The surface this binder covers on its target, an archaeal HEPN domain-containing protein, is made up of two helical stretches, the loop between them, and a strand and loop from further along the chain. It offers a mixture of charged, aromatic and aliphatic side chains to a minibinder of 76 residues.

Target sequence: MSTIEEAREELKRADHLIYVSLKYTRTCDIILNIFKRLIVAHEFAIDSSLDFFKNKKNSNVSVPDSKTSKAELLLKLKKNYKPHIDAYFLMKKIENSDFDRREEYRKHVTMISKIEPDKDYEVDVPKVMDFFEKTKEFVSLVEEDIS

Starting binder: QRVDLDKFEEKDFLTFARIAEKYPEFREAMRRFRGSEDPESGLREFLDVAYRGRGRYEGDPDMAEFERIYRKHMLN

Modelled complex:
Amino acid sequence: MSTIEEAREELKRADHLIYVSLKYTRTCDIILNIFKRLIVAHEFAIDSSLDFFKNKKNSNVSVPDSKTSKAELLLKLKKNYKPHIDAYFLMKKIENSDFDRREEYRKHVTMISKIEPDKDYEVDVPKVMDFFEKTKEFVSLVEEDIS
Amino acid sequence: QRVDLDKFEEKDFLTFARIAEKYPEFREAMRRFRGSEDPESGLREFLDVAYRGRGRYEGDPDMAEFERIYRKHMLN
Repeated sequence: MSTIEEAREELKRADHLIYVSLKYTRTCDIILNIFKRLIVAHEFAIDSSLDFFKNKKNSNVSVPDSKTSKAELLLKLKKNYKPHIDAYFLMKKIENSDFDRREEYRKHVTMISKIEPDKDYEVDVPKVMDFFEKTKEFVSLVEEDIS
Repeated sequence: QRVDLDKFEEKDFLTFARIAEKYPEFREAMRRFRGSEDPESGLREFLDVAYRGRGRYEGDPDMAEFERIYRKHMLN
């Protein structure tokens, strides 16, 4: 299974978490699990894109070891990926921050992420859907660019 | 033994959350359900764990409501 196909598999897991698990369970735990799938999908797509550049004829690209440095390198190589790389970093910050839970088990379930001192970022179901759609767009863009 | 998630009401899940918050022995099963990729299996496991432990908590209205929900959906 290729790296871009692995990104597609993570998107299938996210789809299931959204339309099956979140539909019934409505917890911040599911929201976080969705974010984990979307972050990993980004990382597979980033790896796939960097492998494409590394394997180009006469490439001198040296791919770093860290996920952060990989994303930063890809942004230098493909400026039009910026909105997607920014979304990746935002999701990582949200996932790594403390959060409050609001209205769990109800349709307006919200994860309130403390991304910065005195600044909350609210992740409700529409926001989860927006991140999911944007991640699908990124994976599709990379797949097209490396084909 | 299949659990039909569509038969449970929003208030039922709030009852499950309250008993899991009160009683440590139910918390791990609730944790697994809260993040489950297979919510039918996760809910069934929680329901069975809580039903087996119910006798320790006789007199708690939340446990009484849990038992009513369990009997309605799992034994009938």

All the structures and outcomes here come from computation, and no affinity has been measured. Each variant is built on and compared with the template, meaning the best design so far, which at first is the starting binder.

The first substitution is F33W, in the binder's second helix, where the phenylalanine rests against the target's T25. Owing to F33W, the complex is predicted to weaken greatly. The model finds no reliable placement for the binder, so there are no new contacts to read. The larger indole may not fit these surroundings.

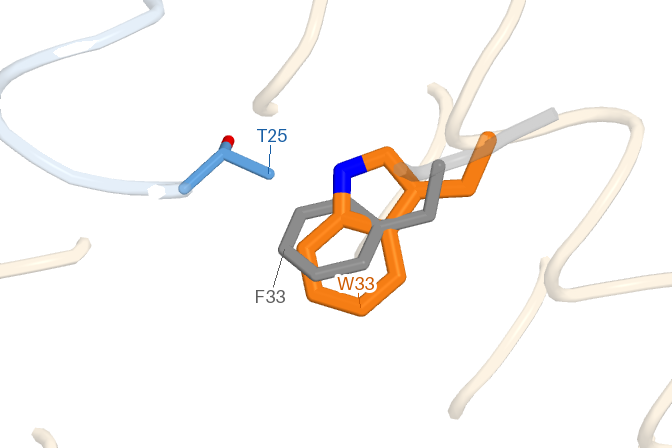
F33W beside target T25, with the variant overlaid on the earlier pose; close-ups show the old side chain in gray, the new one in orange and target residues in blue. The close-ups each come from a single predicted structure, whose polar contacts are dashed; the discussion ignores those that don't recur across predictions.

F33W+P61R pairs the same change at the T25 contact with replacement of a fourth-helix proline that has no steady hold on the target. The complex formed with this binder is likely far looser than with the template. The pose is again uncertain, so the arginine offers no apparent rescue.

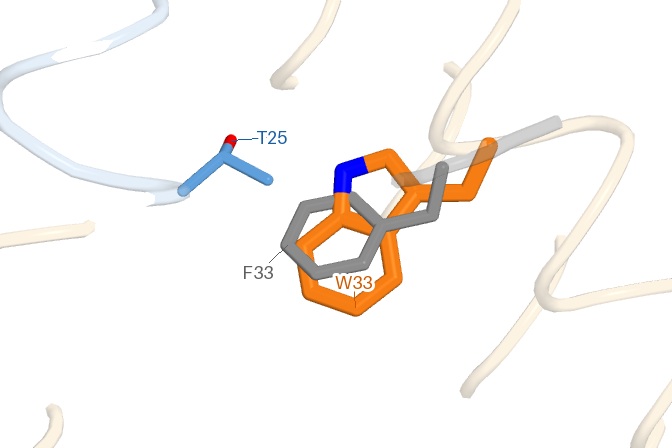
F33W and target T25, with the variant overlaid on the earlier pose.

D6S shortens a binder loop residue that hydrogen-bonds to the target's Y24 and packs against it. By the model's reckoning, this variant is about as good a binder as the template, which stays unchanged. Serine keeps the packing but drops the hydrogen bond, and a backbone bond between binder E37 and target S21 also disappears. Neither bond seems essential.

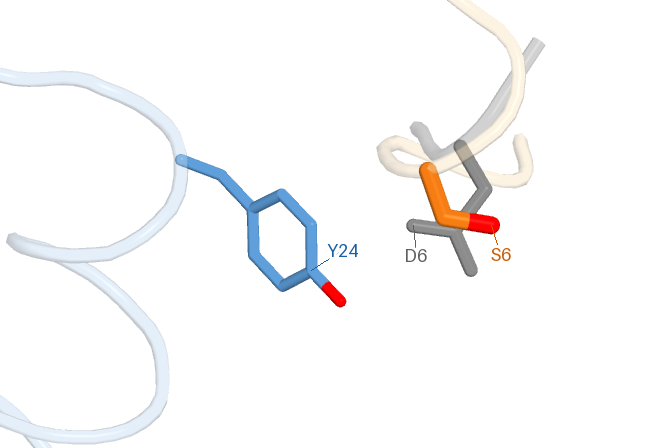
D6S beside target Y24.

D6S+E37M combines that change at Y24 with one in the loop after the binder's second helix. There E37 forms a salt bridge with the target's R13, makes backbone hydrogen bonds to H16 and S21, and lies against L17. The predicted outcome is a gain of affinity, and this becomes the template.

S6 now only grazes Y24, while M37 packs along the target's R13, H16 and L17 and retains the backbone bond to H16. Since D6S alone is neutral, methionine is the likelier source of the gain. A flexible nonpolar chain can cover a leucine, a histidine ring and the aliphatic stem of an arginine, which may be worth more than an exposed salt bridge.

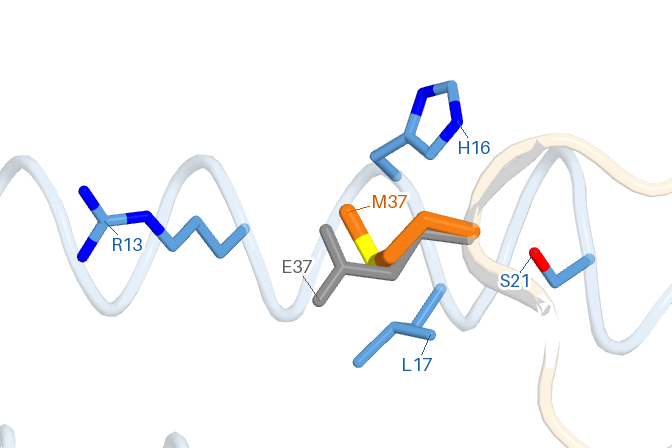
E37M with target R13, H16, L17 and S21.

L5Q+A17G alters a binder loop leucine that packs on the target's Y24 and a first-helix alanine that packs on its Y105. With these substitutions, the modelled complex weakens sharply, and no convincing pose emerges. Both take nonpolar surface away from a tyrosine, and glycine can also destabilize a helix, so either could be responsible.

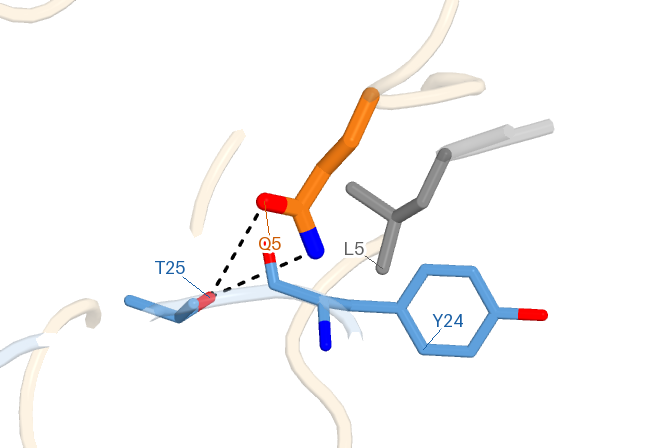
L5Q near target Y24 and T25.

S6D+R34K restores aspartate where serine brushes the target's Y24 and replaces a well-connected arginine in the binder's second helix. R34 forms salt bridges with the target's D29 and E104, hydrogen-bonds to Y105, makes a backbone bond to T27 and packs on T27 and D29, despite the like charge of R101 nearby. The resulting complex is likely much looser than with the template, and its geometry is unresolved.

Aspartate at position 6 is tolerated in the starting binder, so suspicion falls on R34K. Lysine keeps the charge but lacks the flat guanidinium group that can engage several partners at once.

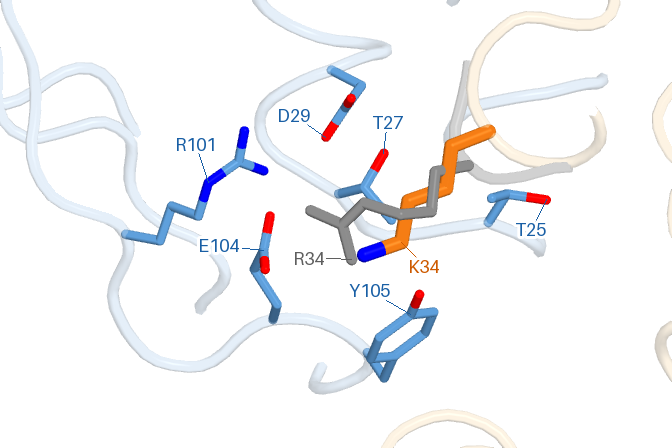
R34K amid target T25, T27, D29, R101, E104 and Y105, with the variant overlaid on the earlier pose.

R34F on its own puts an aromatic ring in place of the arginine that links the target's T27, D29, E104 and Y105. The model rates this variant a far weaker binder than the template and cannot dock it with confidence. Phenylalanine supplies neither charge nor side-chain hydrogen bonds, which probably leaves the two acidic groups without a partner.

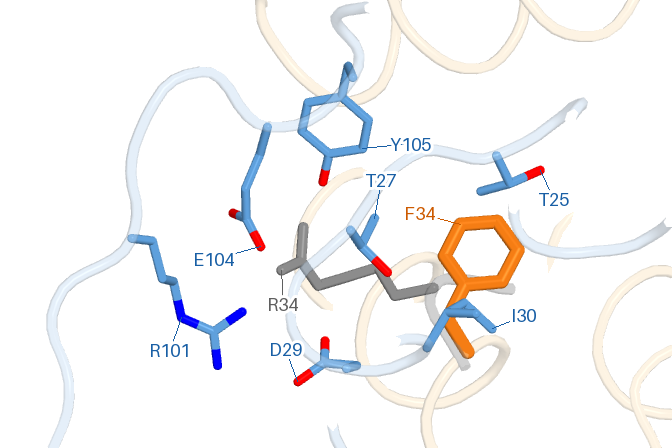
R34F with target T25, T27, D29, I30, R101, E104 and Y105.

S36Q lengthens a binder loop residue that makes a backbone hydrogen bond to the target's S21. The prediction is a large loss of affinity, with no dependable pose. A backbone bond could in principle survive the swap, so the contacts do not explain this. The small serine may help shape the loop.

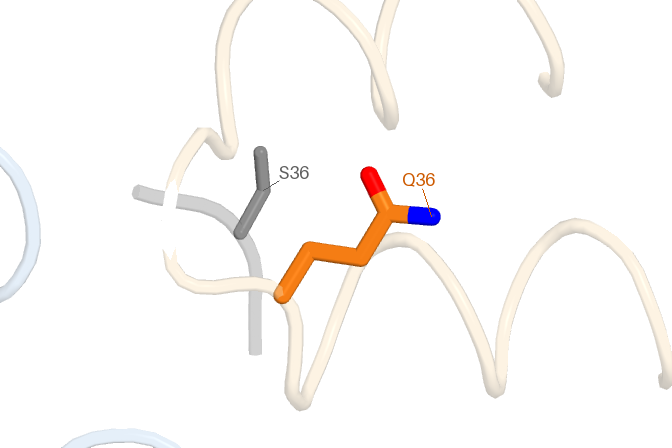
S36Q, with no target residue close enough to be drawn.

M30Y changes a methionine in the binder's second helix that only just reaches the target's Y105. Owing to M30Y, the complex is expected to weaken severely, and the binder's position becomes uncertain. So light a contact hardly accounts for that, although a rigid ring might crowd Y105 or the binder's own helices.

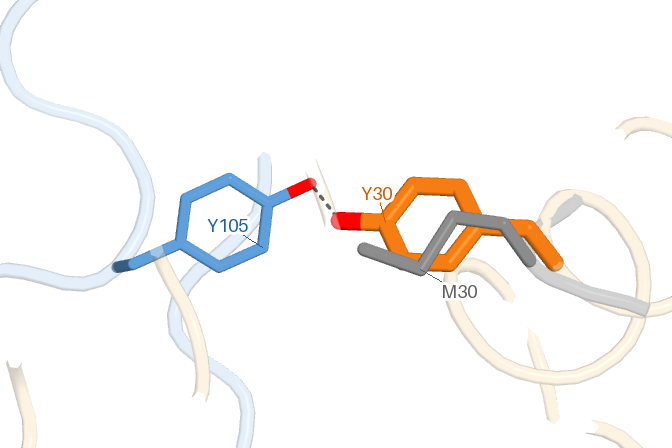
M30Y beside target Y105.

G35Y adds a side chain at the end of the binder's second helix, where glycine makes a backbone hydrogen bond to the target's N33. The complex with this binder is likely far looser than with the template, and no clear binding arrangement is found. Glycine allows a close approach and unusual backbone angles, and tyrosine may compromise both.

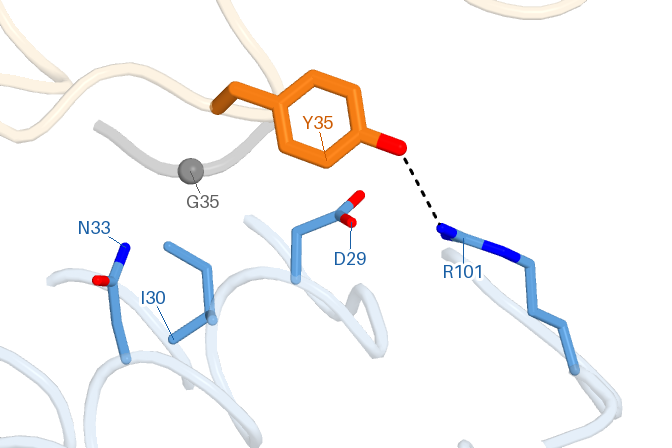
G35Y near target D29, I30, N33 and R101.

E10R+L14F changes two residues in the binder's first helix. E10 lies against the target's R106 and L14 against its Y105. By the model's reckoning, the variant binds much more weakly than the template, with no trustworthy pose. Arginine brings positive charge toward the target's R26 and R106, while phenylalanine adds bulk at Y105. Their effects cannot be separated here.

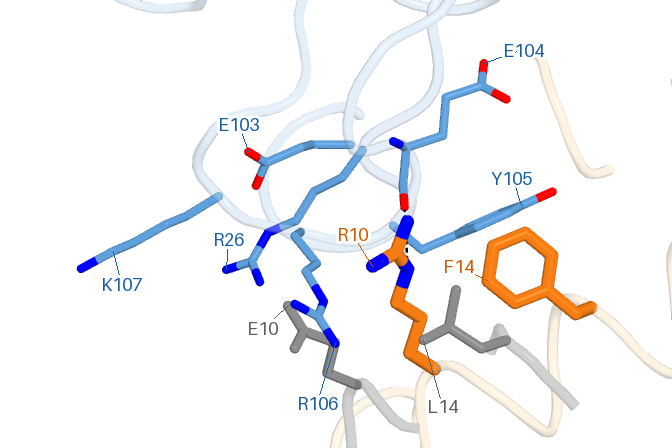
E10R+L14F with target R26, E103, E104, Y105, R106 and K107.

F13Q replaces another first-helix residue that packs against the target's Y105. The computed outcome is a steep loss of affinity, and the binder has no settled placement. A polar amide is probably a poor substitute for a ring that covers the tyrosine and may also support the binder's core.

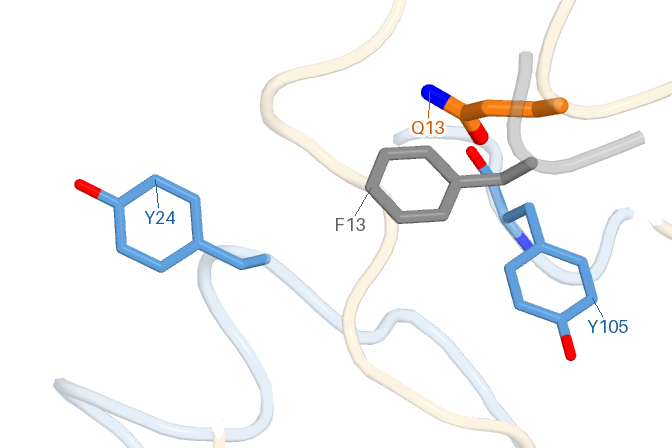
F13Q with target Y24 and Y105, with the variant overlaid on the earlier pose.

E10D takes one methylene out of the binder glutamate that rests on the target's R106. With this substitution, the predicted complex weakens drastically and lacks a reliable pose. The charge is unchanged, so reach may matter, since glutamate forms salt bridges with the target's R26 and R106 in the starting design. Aspartate is also less favorable in a helix.

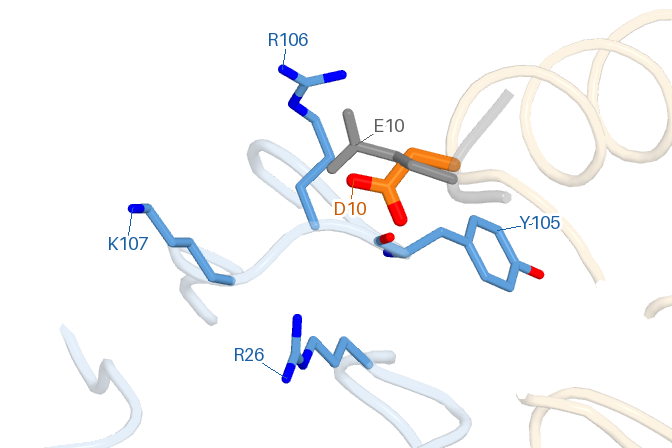
E10D with target R26, Y105, R106 and K107.

F33W+D38F enlarges the binder's ring at target T25 and replaces a loop aspartate that skims target S21. This complex is likely much looser than with the template. There is a pose to inspect, in which W33 packs on the target's T25 and Y105 while F38 only grazes H16 and S21. The contacts do not explain the drop, though an exposed phenylalanine or a cramped tryptophan could contribute.

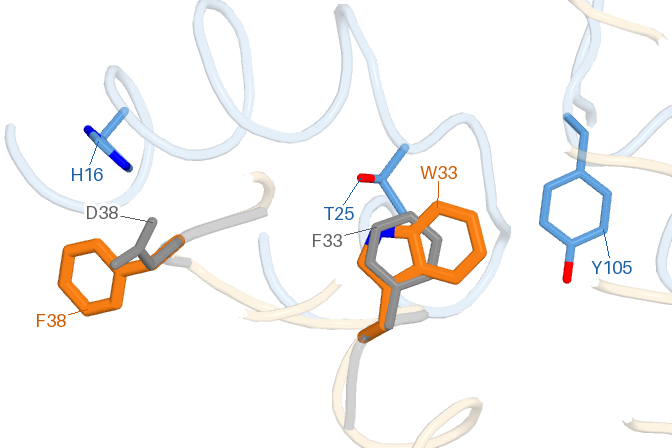
F33W+D38F with target H16, T25 and Y105.

R34I+P39D removes the binder arginine that bridges the target's D29 and E104, along with a third-helix proline that sits on its V20 and S21. The model judges this variant a far weaker binder than the template and leaves its pose undetermined. Isoleucine cannot reproduce the arginine's polar network, and aspartate puts a charge against a valine. Either might be enough.

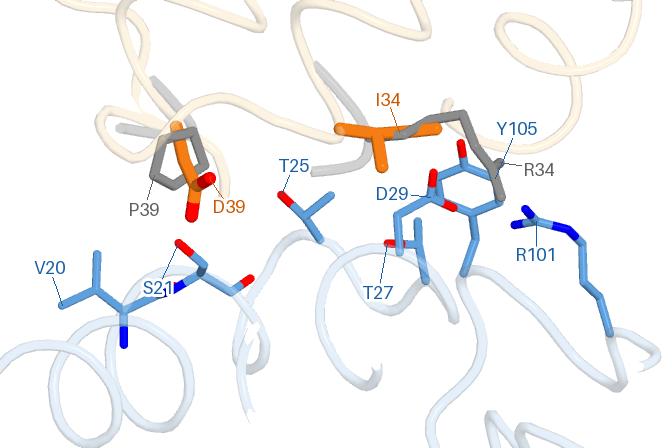
R34I+P39D with target V20, S21, T25, T27, D29, R101 and Y105, with the variant overlaid on the earlier pose.

G42S changes a glycine in the binder's third helix that has no consistent contact with the target. The predicted outcome is a gain of affinity, so G42S joins D6S and E37M in the template. Serine makes no steady contact either, so the interface offers no direct explanation. Replacing a flexible glycine may firm up the helix that carries P39.

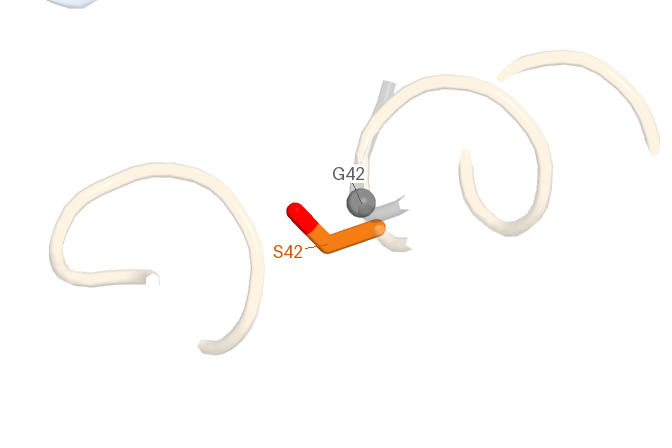
G42S, with no target residue close enough to be drawn.

F33W+P61R is now tried on this template, again changing the ring at target T25 and the proline away from the interface. Owing to the pair, the modelled complex weakens greatly. W33 now packs on the target's V20, and R61 finds no lasting partner. Binder E10 loses the salt bridge it makes to target R106 in this template, and F13 loses its packing on Y105. This suggests that the binder shifts to accommodate the indole.

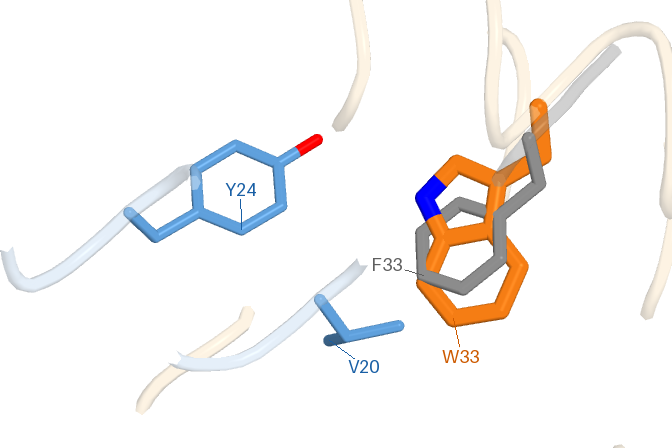
F33W near target V20 and Y24, with the old binder overlaid on the new pose.

P61R alone changes just that fourth-helix proline, which makes no regular target contact. The complex is likely no different in strength from that of the template, which is kept. R61 stays clear of the target, although the salt bridge from binder E10 to target R106 is lost. That points to tryptophan as the main cause of the preceding drop.

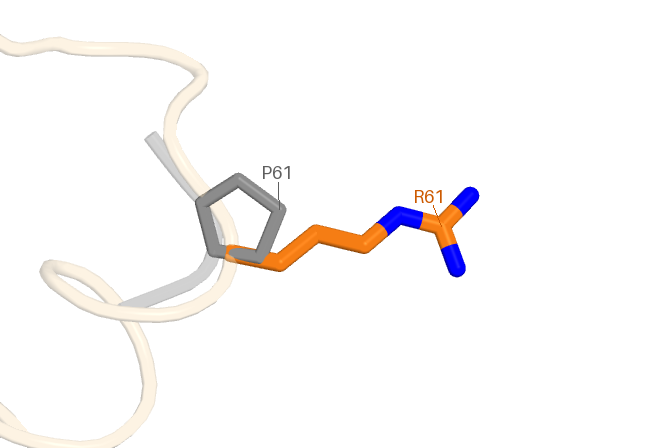
P61R, with no target residue close enough to be drawn.

A20G+F33W removes a methyl group from the binder's first helix, at a position with no steady target contact, and again enlarges the ring against target T25. By the model's reckoning, this variant is a stronger binder than the template, and it takes over. G20 stays off the target, while W33 hydrogen-bonds to T25 and packs on both T25 and Y105.

Every variant with W33 and A20 fares badly, so a plausible reading is that glycine makes room within the binder for the indole to sit properly. Neither substitution is tested alone on this template, so the gain belongs to the pair.

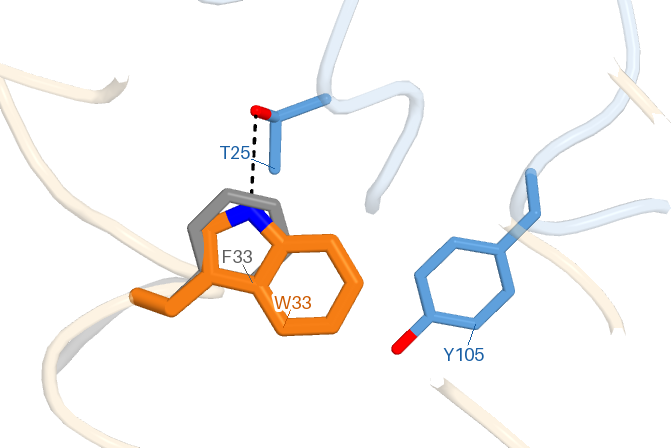
F33W with target T25 and Y105.

The best design overall is therefore D6S+A20G+F33W+E37M+G42S, which has a confidently modelled interface and is predicted to bind far better than the starting binder.

Final binder: QRVDLSKFEEKDFLTFARIGEKYPEFREAMRRWRGSMDPESSLREFLDVAYRGRGRYEGDPDMAEFERIYRKHMLN

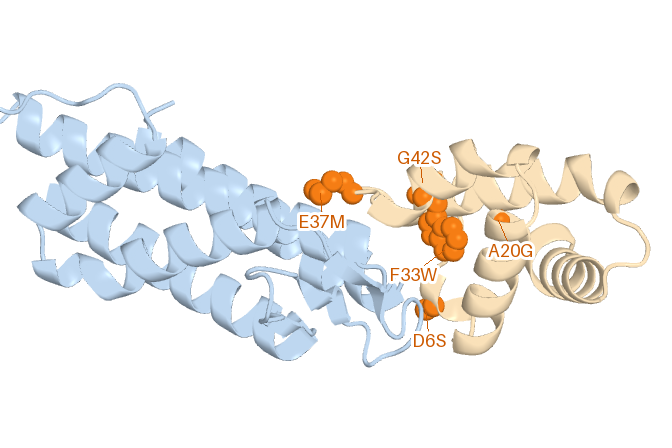
The whole final complex, with the target in pale blue, the binder in pale orange and side chains that differ from the start as orange spheres.

For this target, the predictions favor arginine at binder position 34, facing the target's D29, E104 and Y105, and a full-length glutamate at position 10, facing R26 and R106. They favor nonpolar cover for the target's Y105 from binder L14, A17 and W33, with the tryptophan paying off only alongside G20. Binder F13 is worth retaining too, although it is not among the final contacts. On the target's helical face, methionine at binder position 37 suits R13, H16 and L17, and P39 covers V20 and S21. Binder L5 packs on the target's Y24, while position 6 accepts serine or aspartate.

The predictions also favor keeping binder G35 and S36 small where their backbone bonds reach the target's N33 and S21, and prefer serine to glycine at position 42. They argue against polar replacements for the nonpolar contacts, added bulk at positions 30, 35 and 36, and tryptophan at 33 with alanine still at 20. They also warn against assuming that equal charge makes a safe swap, since the variants carrying E10D and R34K both lose heavily in the model.